Designing a minibinder against an anaerobic benzoate catabolism transcriptional regulator

The target, a Robinsoniella regulator or possibly one domain of it, has the sequence: MTIDYTAIGRRIRAMRLTQKITQERLAEQVDISTPHLSNIERGVTHVSLPTLITIANALHTTVDNLLCDSLPEAKSFYVKELRDLLNDCDEKELRILTETLRSLKSSLQDTYGQ

The starting design, a 67-residue minibinder, has the sequence: SPDDRLIAKMAGIVRRRIERNSPSTARLIVRVVAPAARYAAPSIPNGPDIARRFLDRVDRAYARKLQ

This is the structural model for those sequences.
Amino acid sequence: MTIDYTAIGRRIRAMRLTQKITQERLAEQVDISTPHLSNIERGVTHVSLPTLITIANALHTTVDNLLCDSLPEAKSFYVKELRDLLNDCDEKELRILTETLRSLKSSLQDTYGQ
Amino acid sequence: SPDDRLIAKMAGIVRRRIERNSPSTARLIVRVVAPAARYAAPSIPNGPDIARRFLDRVDRAYARKLQ
């Protein structure tokens, strides 16, 4: 088994950017240097488990979400969250959500040929 | 650019759904779309930046809905 540190770094970067947190602020929160965080996000540095846990906590996510590309049997945090949201939806809401997700998926497939 | 076209297309899809539905349904759309975008970003070229820009547009559309 080979850990894909590039994928881990990309997930850290995606979570940070979508929460509108700078590298400097996240590095301060997790008590590492900004250059060290930059190296982690680029996969240049193999992030340690203690640091990965601290980053996951600071980003309000789980270690499993950050590692999921390297853990073939790990279930995505998203799949569980989506199921919980959909269980409370009525039929009209469910149709709107599935149509929305289908349309977004089609747009990605048209762009990248997936 | 190809990134700009993708972002505009996806944001337009979500914006129209937010505009055409109740505020409570619009909130559900945002709640589903945001984690989906964050989950998908690492597998897409320049994905983290695309996800950020897409979600910024989604957030603006939802904010306008609440006005």

The site lies mainly along the target's C-terminal helices, where leucines such as L82, L85, L97, L104 and L108 sit among polar side chains. The binder has three helices. Helix 1 runs along the target from E99 to Y112, helix 2 covers much of the stretch from Y78 to L104, and the following loop and helix 3 reach toward the target's N-terminal region. All structures and outcomes here are computational predictions, not laboratory measurements.

Each candidate is made from the working design, the best so far, and compared with it. Edits always refer to binder residues.

1. K9R, in helix 1, leaves the ranking about where it was. The lysine lies against target S107 and forms a salt bridge with D110. Arginine keeps the first contact and loses the second, while binder D49 picks up a salt bridge with target R13. Trading one exposed ion pair for another may amount to little, and the starting design stays.

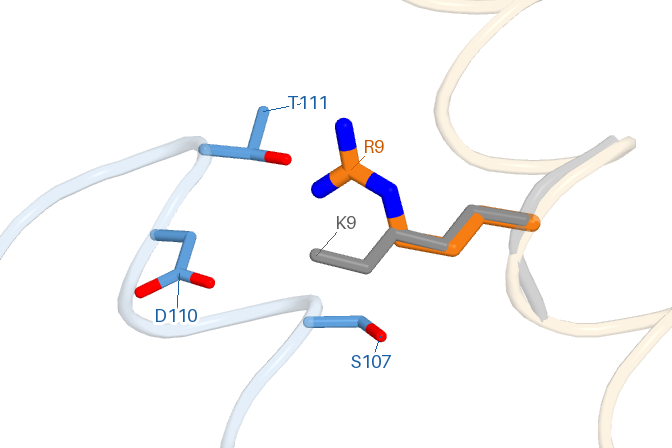
K9R beside target S107, D110 and T111, with the old side chain in gray, the new one in orange and target residues in blue. Throughout, dashed lines are the polar contacts of just the one model drawn; the text follows the consensus of the predictions, so the two can differ.

2. R31I, in helix 2, ranks lower and is dropped. Both side chains rest against target L85, so no lost contact explains the result. Arginine may suit this spot because its long stem can cover a leucine while its charged tip stays in water, which a short, branched isoleucine cannot imitate.

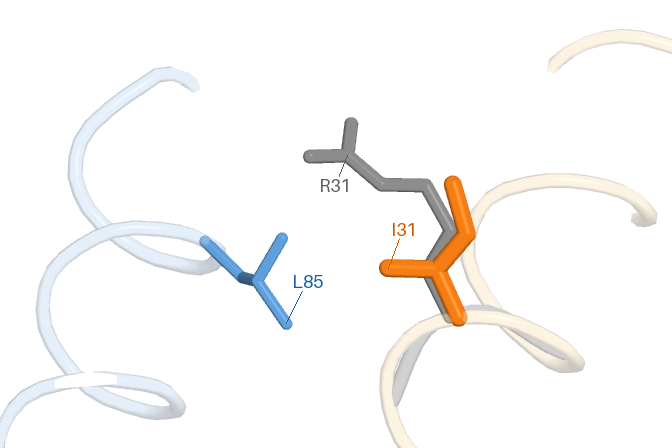
R31I next to target L85, with the old binder laid onto the new pose.

3. K9H makes no appreciable difference to the calculation. Histidine hydrogen-bonds to target S107 but gives up the D110 salt bridge, and binder P48 leaves target R13. Position 9 seems to accept several polar side chains without needing that salt bridge. The working design is unchanged.

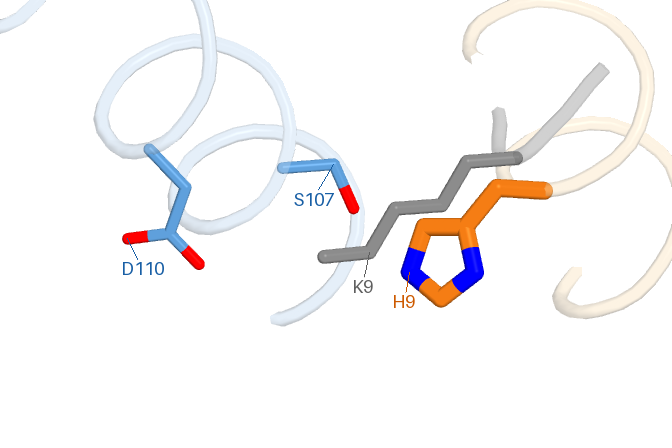
K9H with target S107 and D110.

4. P2K/K9R/P42N is favored by the calculation and becomes the working design. At the start of helix 1, P2 has no lasting contact, whereas K2 reaches target T111 and Y112. R9 lies against S107 without the D110 bridge. In the loop, P42 touches target R10 and R11 and makes a backbone hydrogen bond to R10; N42 makes that bond to R11 and touches C68. The whole binder shifts, bringing V32 against target L85, and P35 and A36 against L82. Meanwhile M10 leaves target L108, P48 leaves target R13, and Y39 loses its backbone bond to target R11. Since K9R alone changes little, the other edits probably matter, but their shares cannot be separated.

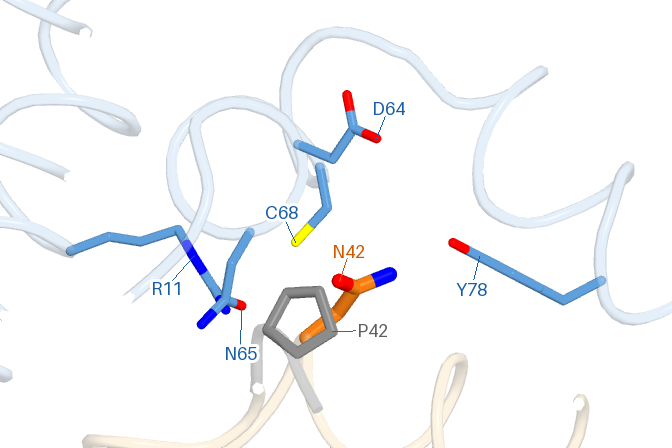
P42N among target R11, D64, N65, C68 and Y78, with the old binder laid onto the new pose.

5. With R17K/L28I/N42D, the ranking holds roughly level. In helix 1, K17 replaces arginine's hydrogen bond to target T100 with a salt bridge to E99. In helix 2, I28 keeps the leucine's contacts with E93 and L97 but no longer reaches C89. D42 retains the loop's contacts and pairs with target K75. The new ion pairs may be worth little in water, or may be offset by the losses. None of the edits is kept.

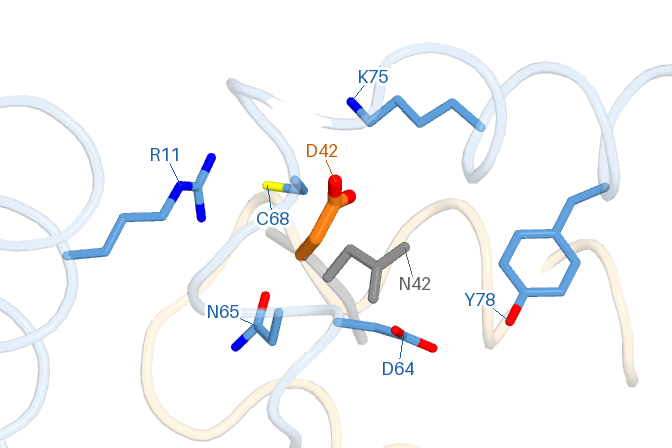
N42D with target R11, D64, N65, C68, K75 and Y78.

6. I29K/I50V is expected to hurt badly and is discarded. The calculation cannot place the binder reliably, so only the old contacts offer clues. I29, in helix 2, sits against target I96 and L97, and I50, in helix 3, against Y112. Putting a charge on the hydrophobic I96 and L97 patch is the likelier problem, although neither edit is tested alone.

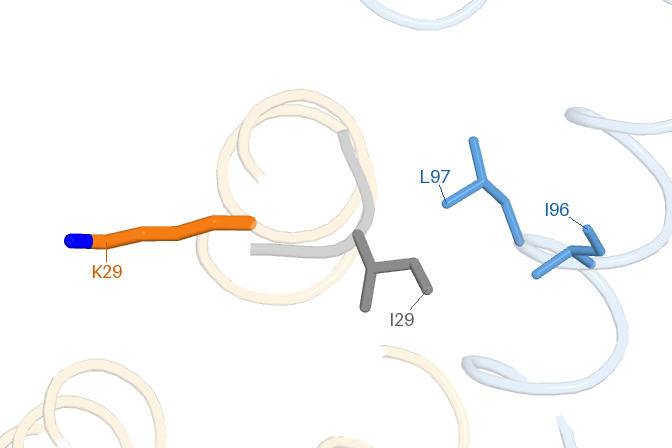
I29K near target I96 and L97, with the variant laid onto the earlier design's pose.

7. I29L/R31P/F54M ranks far lower and is not kept. Again the binding geometry is uncertain. The edits alter the side chains that cover target I96 and L97, L85, and L104, respectively. Leucine and methionine preserve hydrophobic character, but proline lacks the backbone NH that a helix needs. Disruption of helix 2 is therefore a plausible cause, though an unproven one.

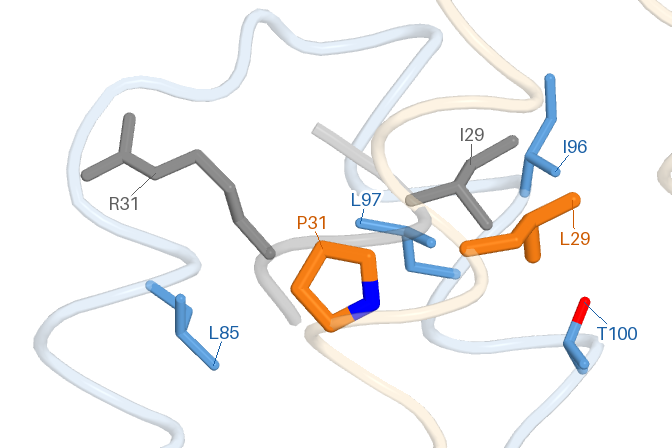
I29L/R31P with target L85, I96, L97 and T100.

8. The calculation strongly disfavors V32P/P48Y/I50K, and the working design stands. No dependable placement emerges. V32 ordinarily nestles among target L85, L97 and L101, where proline could distort both helix 2 and its fit. In helix 3, lysine replaces the hydrophobic contact of I50 with target Y112, and a bulky tyrosine replaces P48, which only grazes target N65. Any of these could contribute.

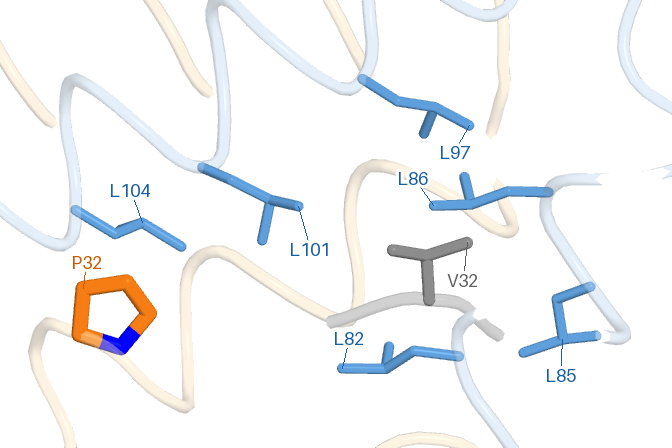
V32P among target L82, L85, L86, L97, L101 and L104, with the variant laid onto the earlier design's pose.

9. R38G, late in helix 2, is expected to hurt. Since the shift in candidate 4, the arginine has lain against target Y78, a ring that glycine can scarcely reach. Binder M10 regains target L108, but in this setting that apparently does not make up for the missing side chain or glycine's added flexibility. The edit is set aside.

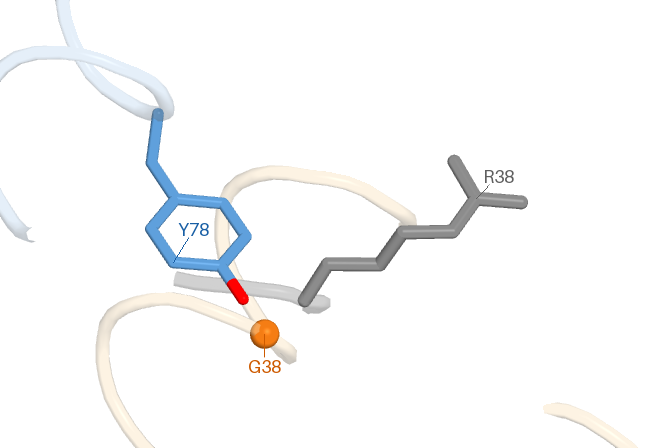
R38G beside target Y78.

10. R31N also ranks below the working design and is dropped. The short asparagine only brushes target L85, although binder R17 gains a salt bridge with E99. Taken with R31I, this suggests that neither polarity nor hydrophobicity alone replaces arginine's reach. Both substitutes also favor helices less than arginine does.

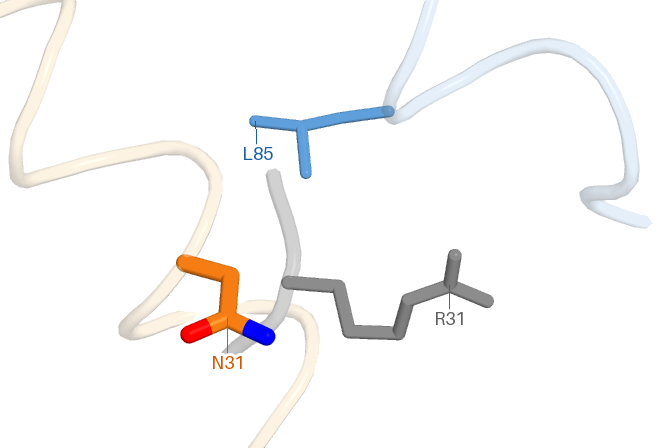
R31N beside target L85.

11. R17Y/D49P falls far down the ranking and is rejected. Y17 touches target E99 and T100 but lacks arginine's hydrogen bond to T100. In helix 3, D49 has no lasting partner, and P49 only skims target H60. Binder M10 gains L108 and binder N21 gains I96, while K2 and I50 lose Y112 and I44 loses L108. The hold on the target's C-terminal end appears to loosen, but this candidate cannot show which edit is responsible.

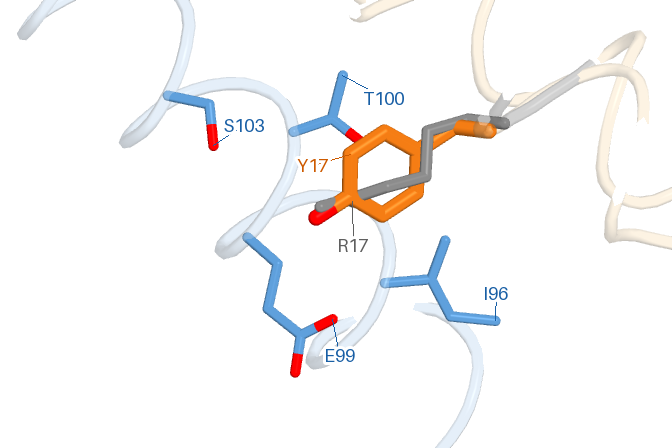
R17Y, made together with D49P, near target I96, E99, T100 and S103.

12. R17Y alone is strongly disfavored and is discarded as well. The binder no longer has a well-defined position on the target. Tyrosine is thus enough to cause a large predicted loss without D49P, perhaps because a rigid ring fits poorly beside target E99 and T100, where a flexible side chain can adjust.

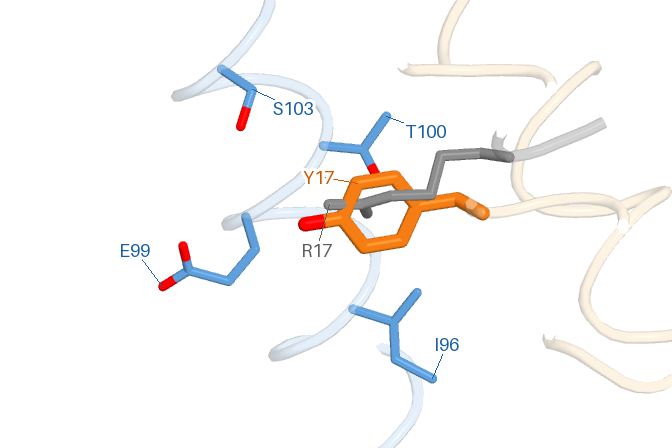
R17Y on its own, with target I96, E99, T100 and S103.

13. D49N ranks about the same and is not carried forward. Neither aspartate nor asparagine holds a lasting contact with the target in this pose, which would explain why removing the charge matters so little.

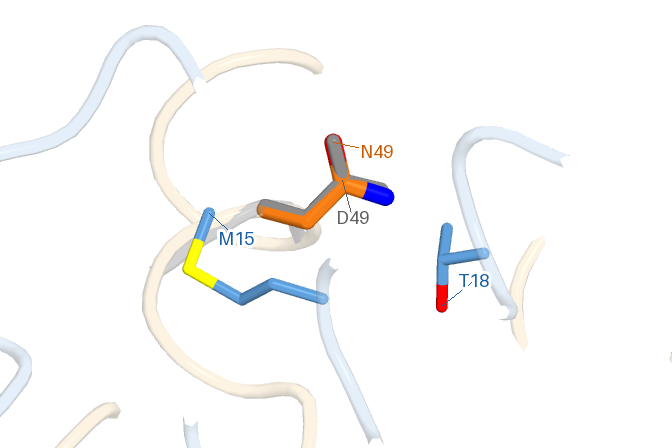
D49N with target M15 and T18, the old binder being laid onto the new pose.

14. R17Q is expected to help, and it enters the working design. Glutamine stays against target T100 but loses the contact with E99 and, in this candidate, the hydrogen bond to T100. The contacts alone therefore do not explain the gain. Alongside the lysine and tyrosine results, it suggests that position 17 suits a flexible polar side chain and needs no charge.

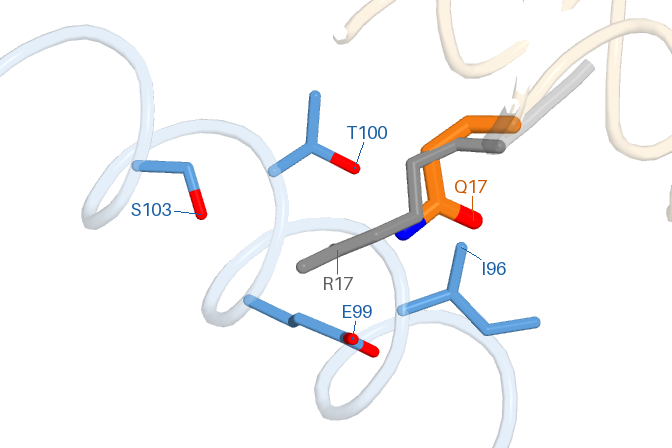
R17Q with target I96, E99, T100 and S103.

15. The calculation disfavors M10L, in helix 1, so methionine stays. Leucine still touches target L104, but binder V33 loses that same residue, K2 loses Y112, and D3 loses its hydrogen bond to Y112. The branched leucine may seat helix 1 differently from the pliable methionine, disturbing contacts some distance away.

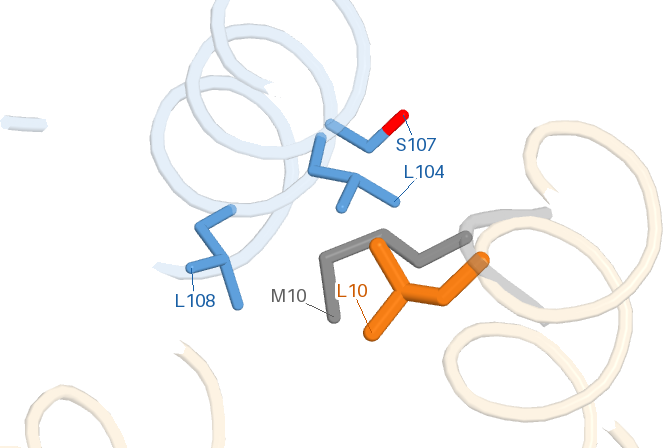
M10L with target L104, S107 and L108.

16. P35A/R38G ranks higher, and both edits are carried forward. A35 keeps the proline's contacts with target E81 and L82, while G38 again all but loses Y78. Binder M10 gains L108, whereas T25 leaves I96, A36 leaves L82 and I44 leaves L108. Replacing a proline with alanine may give helix 2 a more regular backbone. R38G alone ranks lower in candidate 9, which points toward P35A, but the alanine is never tested alone and Q17 is now present too.

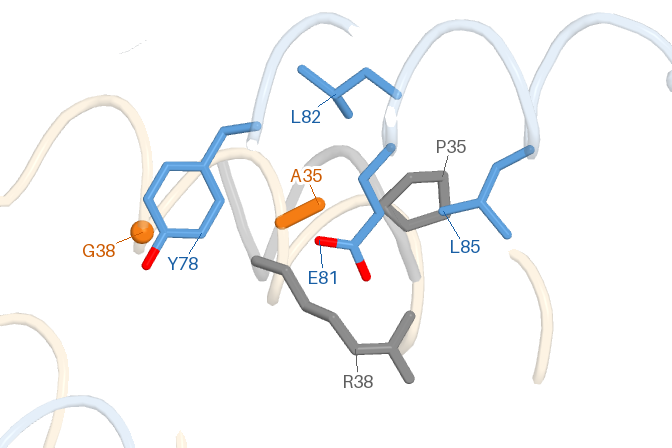
P35A/R38G with target Y78, E81, L82 and L85.

17. I13V/A35D/D59V ranks much lower and is not adopted. The predicted complex is too uncertain to supply new contacts. Valine shortens I13, which lies against target S103 and L104, and D35 brings a negative charge toward acidic E81 and hydrophobic L82. D59, in helix 3, has no lasting target contact. The aspartate at 35 looks the poorest chemical match, but the effects cannot be separated.

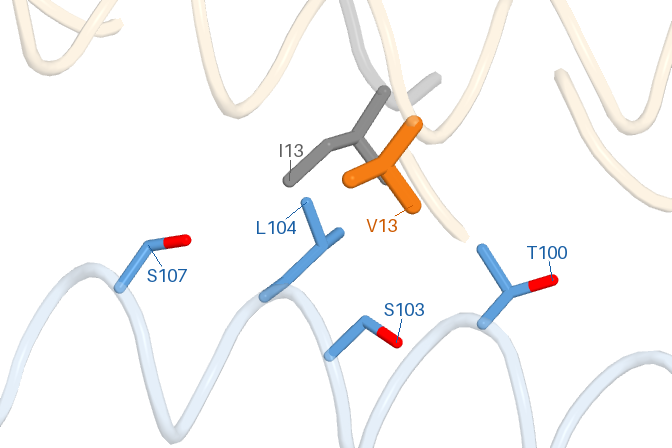
I13V with target T100, S103, L104 and S107.

The best design overall is candidate 16, which carries P2K/K9R/R17Q/P35A/R38G/P42N. It ranks far above the start, and its interface is predicted with confidence.

Its sequence is: SKDDRLIARMAGIVRRQIERNSPSTARLIVRVVAAAAGYAANSIPNGPDIARRFLDRVDRAYARKLQ

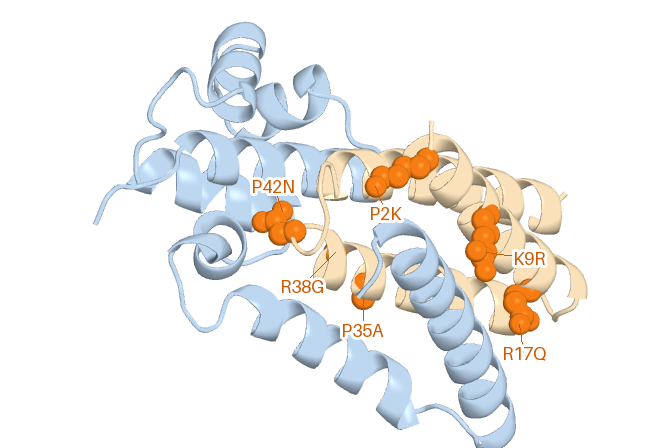
The final complex, with the target in pale blue, the binder in pale orange and side chains that differ from the start as orange spheres.

Against this target, the predictions favor a hydrophobic face spread over helices 1 and 2. Binder M10, I13, V14, V33 and F54 gather around target L104, with methionine preferred to leucine at 10. L6 covers L108 and Y112, and L28, I29 and V32 cover the patch formed by I96, L97 and L101. Target Y112 also meets binder K2, D3, I44 and P45, while binder Y39 lies against K75, Y78 and V79.

Around this face, the calculation favors a long arginine at 31 over target L85 and a neutral glutamine at 17, which hydrogen-bonds to T100 in the final complex. A small alanine at 35 appears to suit E81 and L82. Position 9 tolerates lysine, arginine or histidine, and extra salt bridges bring no dependable gain. The predictions argue against tyrosine at 17, isoleucine or asparagine at 31, and glycine at 38 as a lone edit. Less certainly, because these edits come only in combinations, they also discourage charges at 29, 35 and 50 and new prolines within helix 2.